# Designing a minibinder for a pyridoxal-5'-phosphate phosphatase

The target is the Alphaproteobacterial-type pyridoxal-5'-phosphate phosphatase of Salinispira pacifica.

Target sequence: MSSEISRRITLFVSEFLGVDIDEAGDLRRSGFLQYGTTLKWLEREKNFQDIESYLDVVHPPDVERFLPELPELKEMLRQLPMDKYILTNSTMEHSMRILEFYGIADCFRGIFDIRGNGMEGKPHQSAYARVLHAVGKNPGDILFMDDVHGYLDGFSSLGGRCLLIDQQMSHPAPLHPRIPGILDLPAFLFPSE

Starting binder: MSDEERAEVEAFERRMRRGLEASADEDPDSPAARLRRELFEIQVRSKGRKGFSNPSDLPPLLV

Co-folded model of the target and the binder:
Amino acid sequence: MSSEISRRITLFVSEFLGVDIDEAGDLRRSGFLQYGTTLKWLEREKNFQDIESYLDVVHPPDVERFLPELPELKEMLRQLPMDKYILTNSTMEHSMRILEFYGIADCFRGIFDIRGNGMEGKPHQSAYARVLHAVGKNPGDILFMDDVHGYLDGFSSLGGRCLLIDQQMSHPAPLHPRIPGILDLPAFLFPSE
Amino acid sequence: MSDEERAEVEAFERRMRRGLEASADEDPDSPAARLRRELFEIQVRSKGRKGFSNPSDLPPLLV
């Protein structure tokens, strides 16, 4: 899923700026590092305003083509007694397609999408502040899991607890503990089992 | 909270406590060991009703 979205973003940037795919990729990576999201970079540096067209193009509607089967996922989430939430730089609609594909929508008490925060996403502090306000907790009472290291760094800077999802275990110097995937969370929590 | 829910929370806490005891040969200053202890303290303090999760295979899903 993330590589398909990344491919669609790079193609969008190529067409919007009139540059080839390799140059679009380089510009996008630099913009992402500086602004936290490609969309924020396009808004701030390229005067891009057609946000809804961007969101429609970059999120594939046929999510099942890009999602692995995870038959254990629902039961694993059900056995975790803590409240669970989603904070996403994507849309509510895209998030719901994924949750419905896995049958796990009822495992989460809330979804905090990009529209609900004025299109300002992770790693901007306002994205975390919105979640913390809604949950009514300090950052130190929350475990945040994400596959983008910089998004964890943003939450960690508030004193939050972070766990990196590193599917290939390939990050060269992680500043946070890591697991390969969400299904590895029980083994992390219960190493004696 | 129902009696069944309370029992599930208490069972989860016991599993976490056993995990901390069983990993005694782990470096106590390692980031993983520290996080596991902090998560146990959060769980005990909150009785299991506060926290984030993010399924890793659901990009761009994050919490």

All structures and outcomes here are computed predictions, not measurements, and real binding may differ.

## Helix 2 and the loop beyond it

P31Y+E38S+D57F appears highly detrimental to binding, and no reliable complex is predicted. In the parent sequence, Pro31 rests against target Pro177, Glu38 forms a salt bridge with target Arg161, and Asp57 has no steady partner. Serine cannot supply the charge for that bridge, which may explain part of the loss.

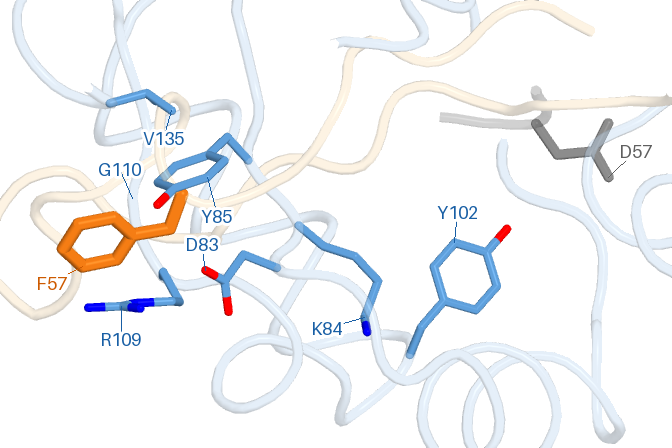
D57F overlaid on the parent pose near target Asp83, Lys84 and Tyr85, with the old side chain gray, the new one orange and target residues blue. The close-ups each come from a single predicted structure, whose polar contacts are dashed; some don't hold up in repeat predictions, and the text doesn't count them.

The model suggests that P31G+L35Q+F52R leaves affinity far lower than before, with no dependable placement of the binder. Binder Leu35 normally sits among target Leu143, Arg161, Leu163, Pro177 and Phe188, a largely nonpolar patch that probably suits glutamine poorly. Pro31 is replaced again, while Phe52 only grazes target Asp83.

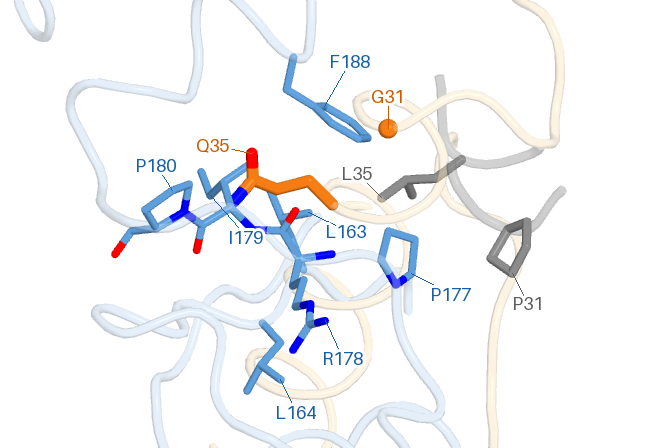
L35Q and P31G overlaid on the parent pose, near target Leu163, Pro177 and Phe188.

## The C-terminal strand and the helical faces

The E8M+P60F+L61V variant's affinity probably rises above that of the parent sequence, and all three swaps are carried forward. The pose shifts. In helix 1, Met8 reaches target Gln79 and Pro81, where glutamate had no steady contact.

Binder positions 60 and 61, previously almost unengaged, now pair with target strands. Phe60 forms backbone hydrogen bonds with target Asp141 and Leu143 and lies against Tyr85, Val135 and Ile142. Val61 bonds likewise with target Asp83 and Tyr85 and touches Met82. Proline lacks a backbone NH and valine favors strands, so both swaps plausibly help the pairing, though neither is tested alone.

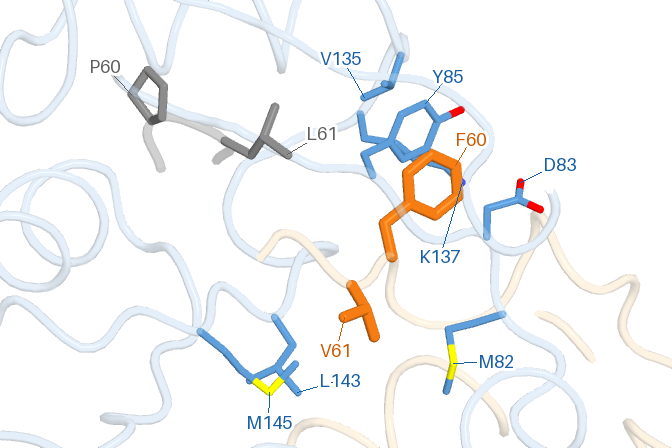
P60F and L61V near target Met82, Asp83 and Tyr85, with the old binder overlaid on the new pose.

The P31V+R36F+P55Y variant, set against the parent sequence, is predicted to be a much weaker binder, and its position is uncertain. Binder Arg36 hydrogen-bonds to the backbone of target Phe188 and touches Pro191. A phenylalanine side chain cannot make that bond, but the loss of Pro31 could matter as much. Pro55, in the loop, has only glancing contacts.

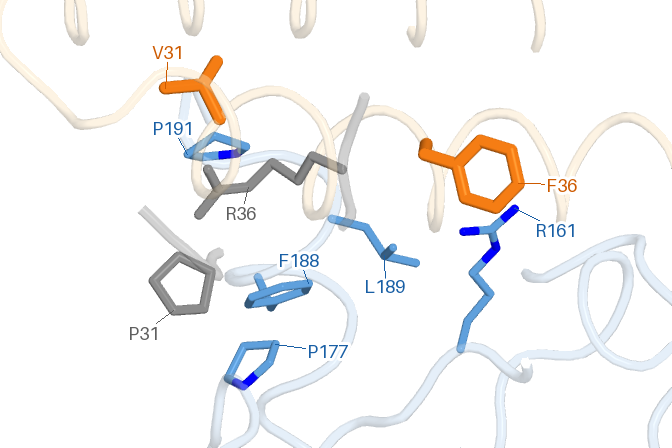
R36F and P31V overlaid on the parent pose, near target Pro177, Phe188 and Pro191.

When you put A32S+V61T+L62F into the binder, predicted affinity falls sharply and no convincing complex emerges. Serine and threonine add hydroxyls where Ala32 meets target Phe188 and Val61 meets target Met82. Binder Leu62 nestles among target Tyr85, Leu87, Val131, Ile142 and Phe144, a pocket that may not accommodate a rigid ring.

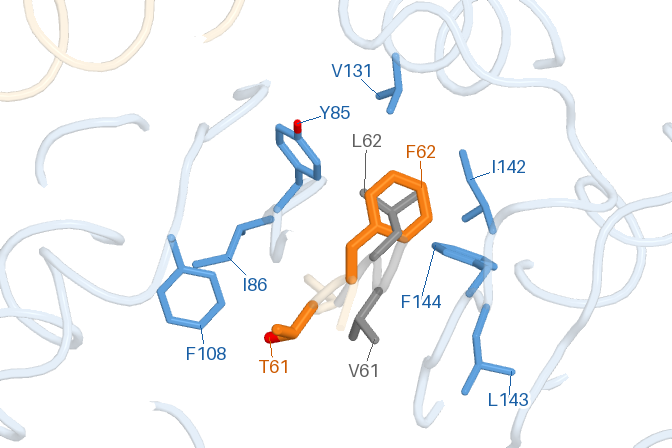
L62F and V61T near target Tyr85, Ile142 and Phe144.

M16Q+P31A appears very damaging to binding, and the model cannot place the binder with confidence. Met16, in helix 1, covers target Leu189 and Phe190. Glutamine is similar in length but polar, so it probably suits that surface less well. Its effect cannot be separated from the change at binder Pro31.

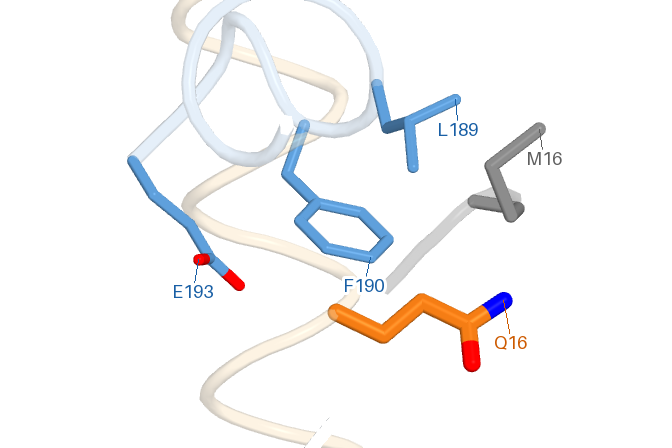
M16Q overlaid on the parent pose, near target Leu189, Phe190 and Glu193.

The model suggests that F12M+A22L+P31K leaves affinity well below the parent's, without a trustworthy pose. Binder Phe12 lies against target Pro81, Met82 and Phe190, and flexible methionine may replace its flat ring poorly. Leucine adds bulk where Ala22 meets target Ser192, and lysine brings a charge to the contact with target Pro177.

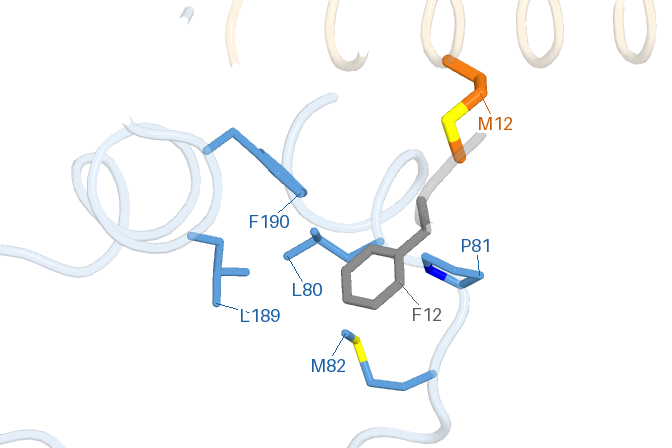
F12M overlaid on the parent pose, near target Pro81, Met82 and Phe190.

The P31R+I42A+L62V variant's affinity probably sinks far below that of the parent sequence, and its binding mode is unresolved. Alanine shortens the binder side chain that touches target Asp141, and valine would reach less deeply into the Leu62 pocket. Every replacement of Pro31 so far accompanies a large loss. This proline may stabilize the start of helix 2 as well as touch target Pro177, but it is never changed alone.

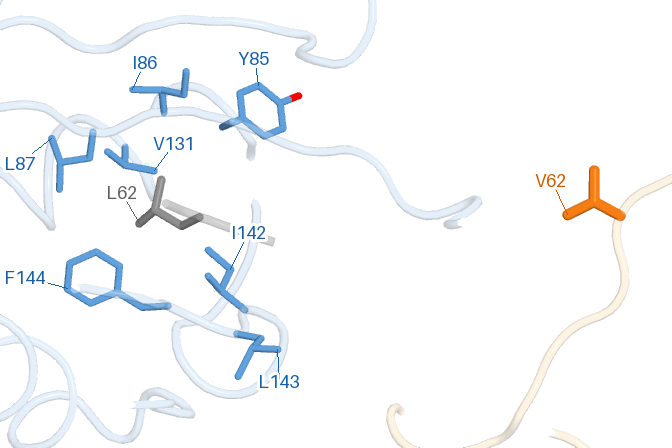
L62V overlaid on the parent pose, near target Leu87, Val131 and Phe144.

## The strand's side chains and their surroundings

The R36I+L62F variant, set against the parent sequence, is expected to bind far more weakly, with no clear docking position. Isoleucine cannot reproduce the hydrogen bond from Arg36 to target Phe188, and phenylalanine may crowd the Leu62 pocket. Both binder positions have featured in earlier losses, so either could be responsible.

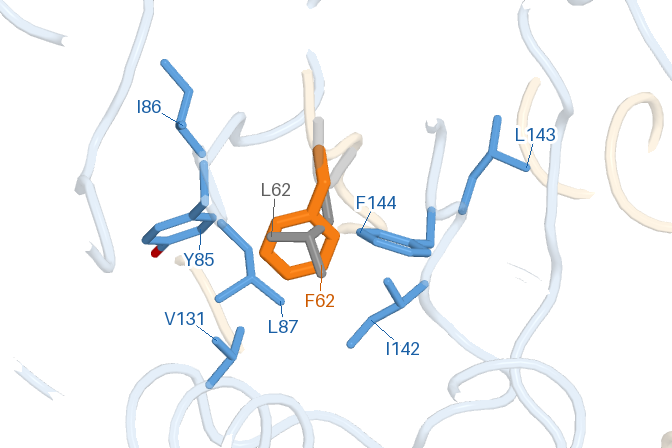
L62F near target Tyr85, Leu87, Ile142 and Phe144.

When you put R15N+S56Y+F60S into the binder, modelled affinity drops steeply and the pose becomes unreliable. Asparagine lacks the charge for Arg15's salt bridge with target Glu193. Tyrosine adds bulk to the loop where Ser56 makes a backbone hydrogen bond to target Lys137, and serine gives up much of Phe60's packing surface. The individual costs are unknown.

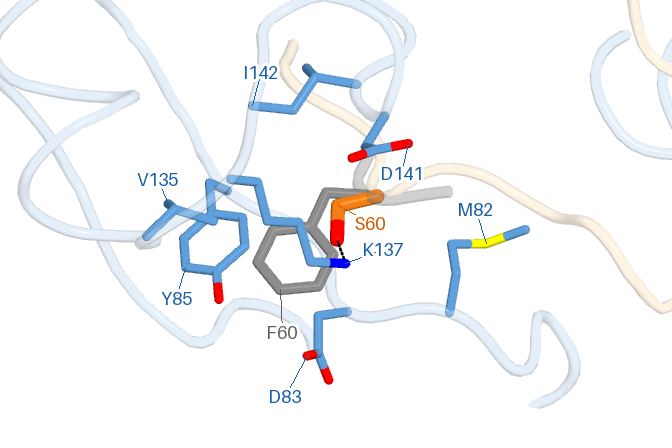
F60S near target Tyr85, Val135 and Lys137.

Q43A+V63I appears strongly beneficial to binding, and this variant becomes the parent sequence. Ile63 keeps valine's backbone hydrogen bonds with target Tyr85 and Leu87 and also reaches Phe108 and Met145, while binder Ile42 loses its contact with target Asp141. Position 43 has no steady target contact before or after, though alanine may stabilize helix 2. The extra packing is a tempting explanation, but the swaps are not separated.

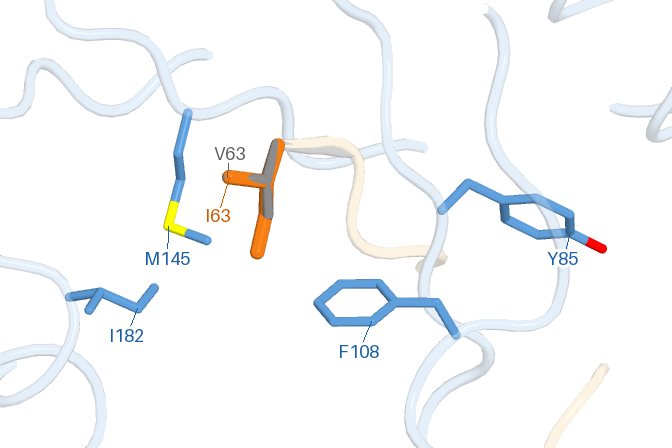
V63I near target Tyr85, Phe108 and Met145.

The model suggests that L62D+I63V leaves affinity much lower than before. The binder moves to another site, where Asp62 forms a salt bridge with target Lys122 but sits near the like-charged Asp146, and Val63 meets target Tyr54, Val58 and His59. Since earlier parents tolerate Val63, the likelier cause is aspartate, whose charge would be costly to bury in the nonpolar Leu62 pocket.

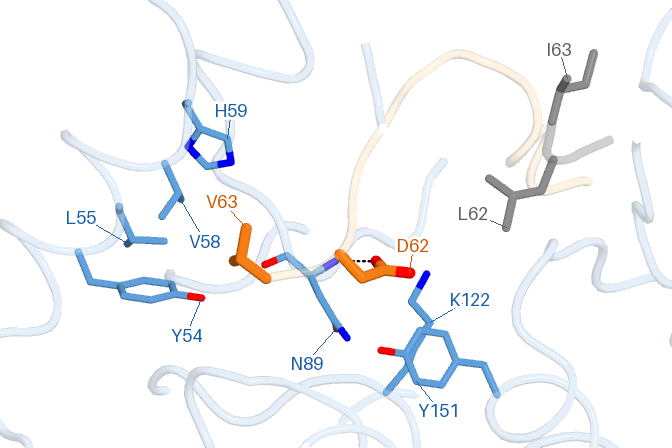
L62D and I63V near target Tyr54, Lys122 and Tyr151, with the old binder overlaid on the new pose.

The A32I+F60A+I63V variant's affinity probably climbs above that of the parent sequence, which it replaces. Ile32 touches target Pro177 as well as Phe188. Nearby, binder Arg36 and Leu39 gain packing against Phe188, and Ile42 against target Arg161, suggesting that helix 2 sits more snugly.

Ala60 and Val63 lose some side-chain contacts but retain their backbone hydrogen bonds. Neither the ring at 60 nor isoleucine at 63 is therefore essential in this setting.

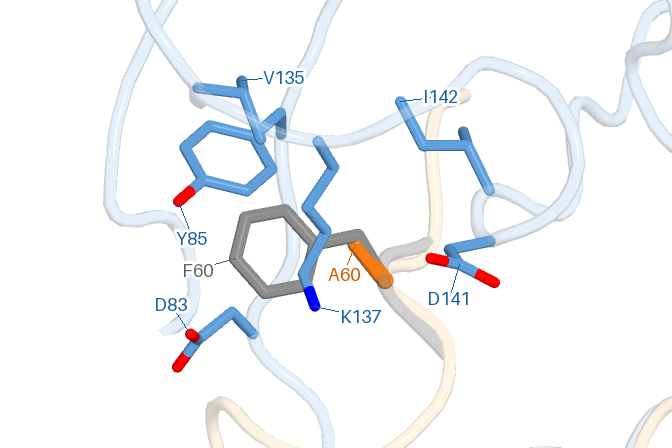
F60A near target Tyr85, Val135 and Lys137.

The E38Q+L58F+P59R variant, set against the parent sequence, is predicted to be a far weaker binder with no settled pose. Glutamine neutralizes the partner of target Arg161. In the binder's loop, phenylalanine adds bulk where Leu58 meets target Pro81 and Met82. Pro59 makes little contact, but replacing it may loosen the approach to the strand.

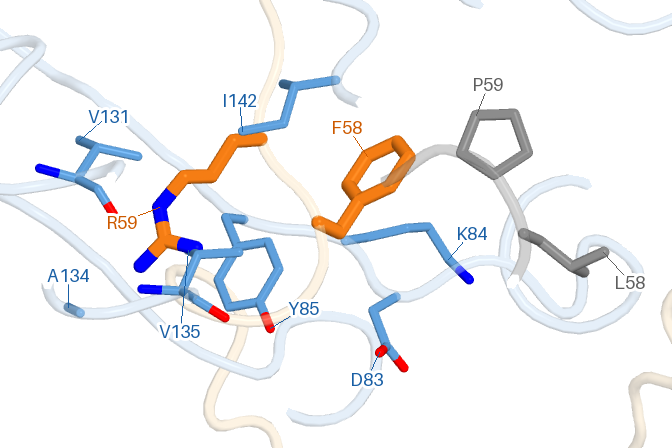
L58F and P59R overlaid on the parent pose, near target Asp83, Tyr85 and Val135.

When you put M16F+A60S+L62A into the binder, computed affinity falls a long way. Ser60 and Ala62 keep their backbone pairing, and Ser60 adds a hydrogen bond to target Lys137. However, Ala62 loses all of leucine's pocket contacts, and Phe16 only brushes target Leu189 and Phe190. Binder Arg15 and Val61 also lose some packing. Backbone pairing seems insufficient without nonpolar support.

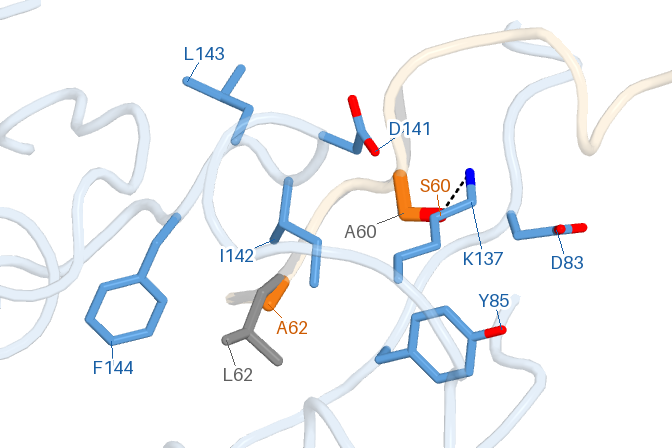
L62A and A60S near target Tyr85, Lys137 and Phe144.

## The whole interface

The best design is the A32I+F60A+I63V variant. It differs from the start by E8M+A32I+Q43A+P60A+L61V and is predicted to bind far more strongly, through a confidently modelled interface.

Final binder: MSDEERAMVEAFERRMRRGLEASADEDPDSPIARLRRELFEIAVRSKGRKGFSNPSDLPAVLV

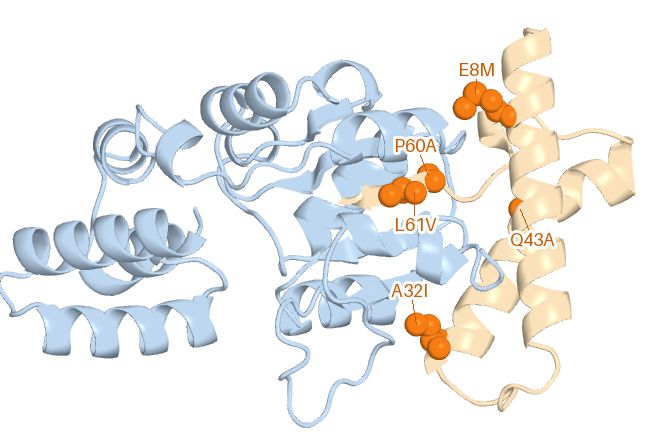
The final complex, with the target pale blue, the binder pale orange and side chains that differ from the start shown as orange spheres.

The predictions favor a binder strand at positions 60 to 63 that pairs with the target's backbone along Asp83 to Leu87 and Asp141 to Met145. Alanine or phenylalanine serves at 60, valine at 61, and valine or isoleucine at 63. Leucine is preferred at 62, where larger, smaller and charged replacements all accompany large predicted losses.

On helix 1, the favored side chains are nonpolar: Met8, Phe12 and Met16 cover the target surface around Pro81 and Phe190. On helix 2, Pro31, Ile32, Leu35 and Leu39 cover the patch around target Leu143, Pro177 and Phe188, and Arg36 bonds to Phe188's backbone. Complementary charges complete the interface, pairing binder Arg15 and Arg18 with target Glu193, Glu38 with target Arg161, and Arg45 with target Asp141.

The predictions argue against replacing Pro31 or Leu62, putting polar groups on the nonpolar helix faces, and removing the polar contacts of Arg15, Arg36 or Glu38. Because every variant combines swaps, these preferences remain inferences.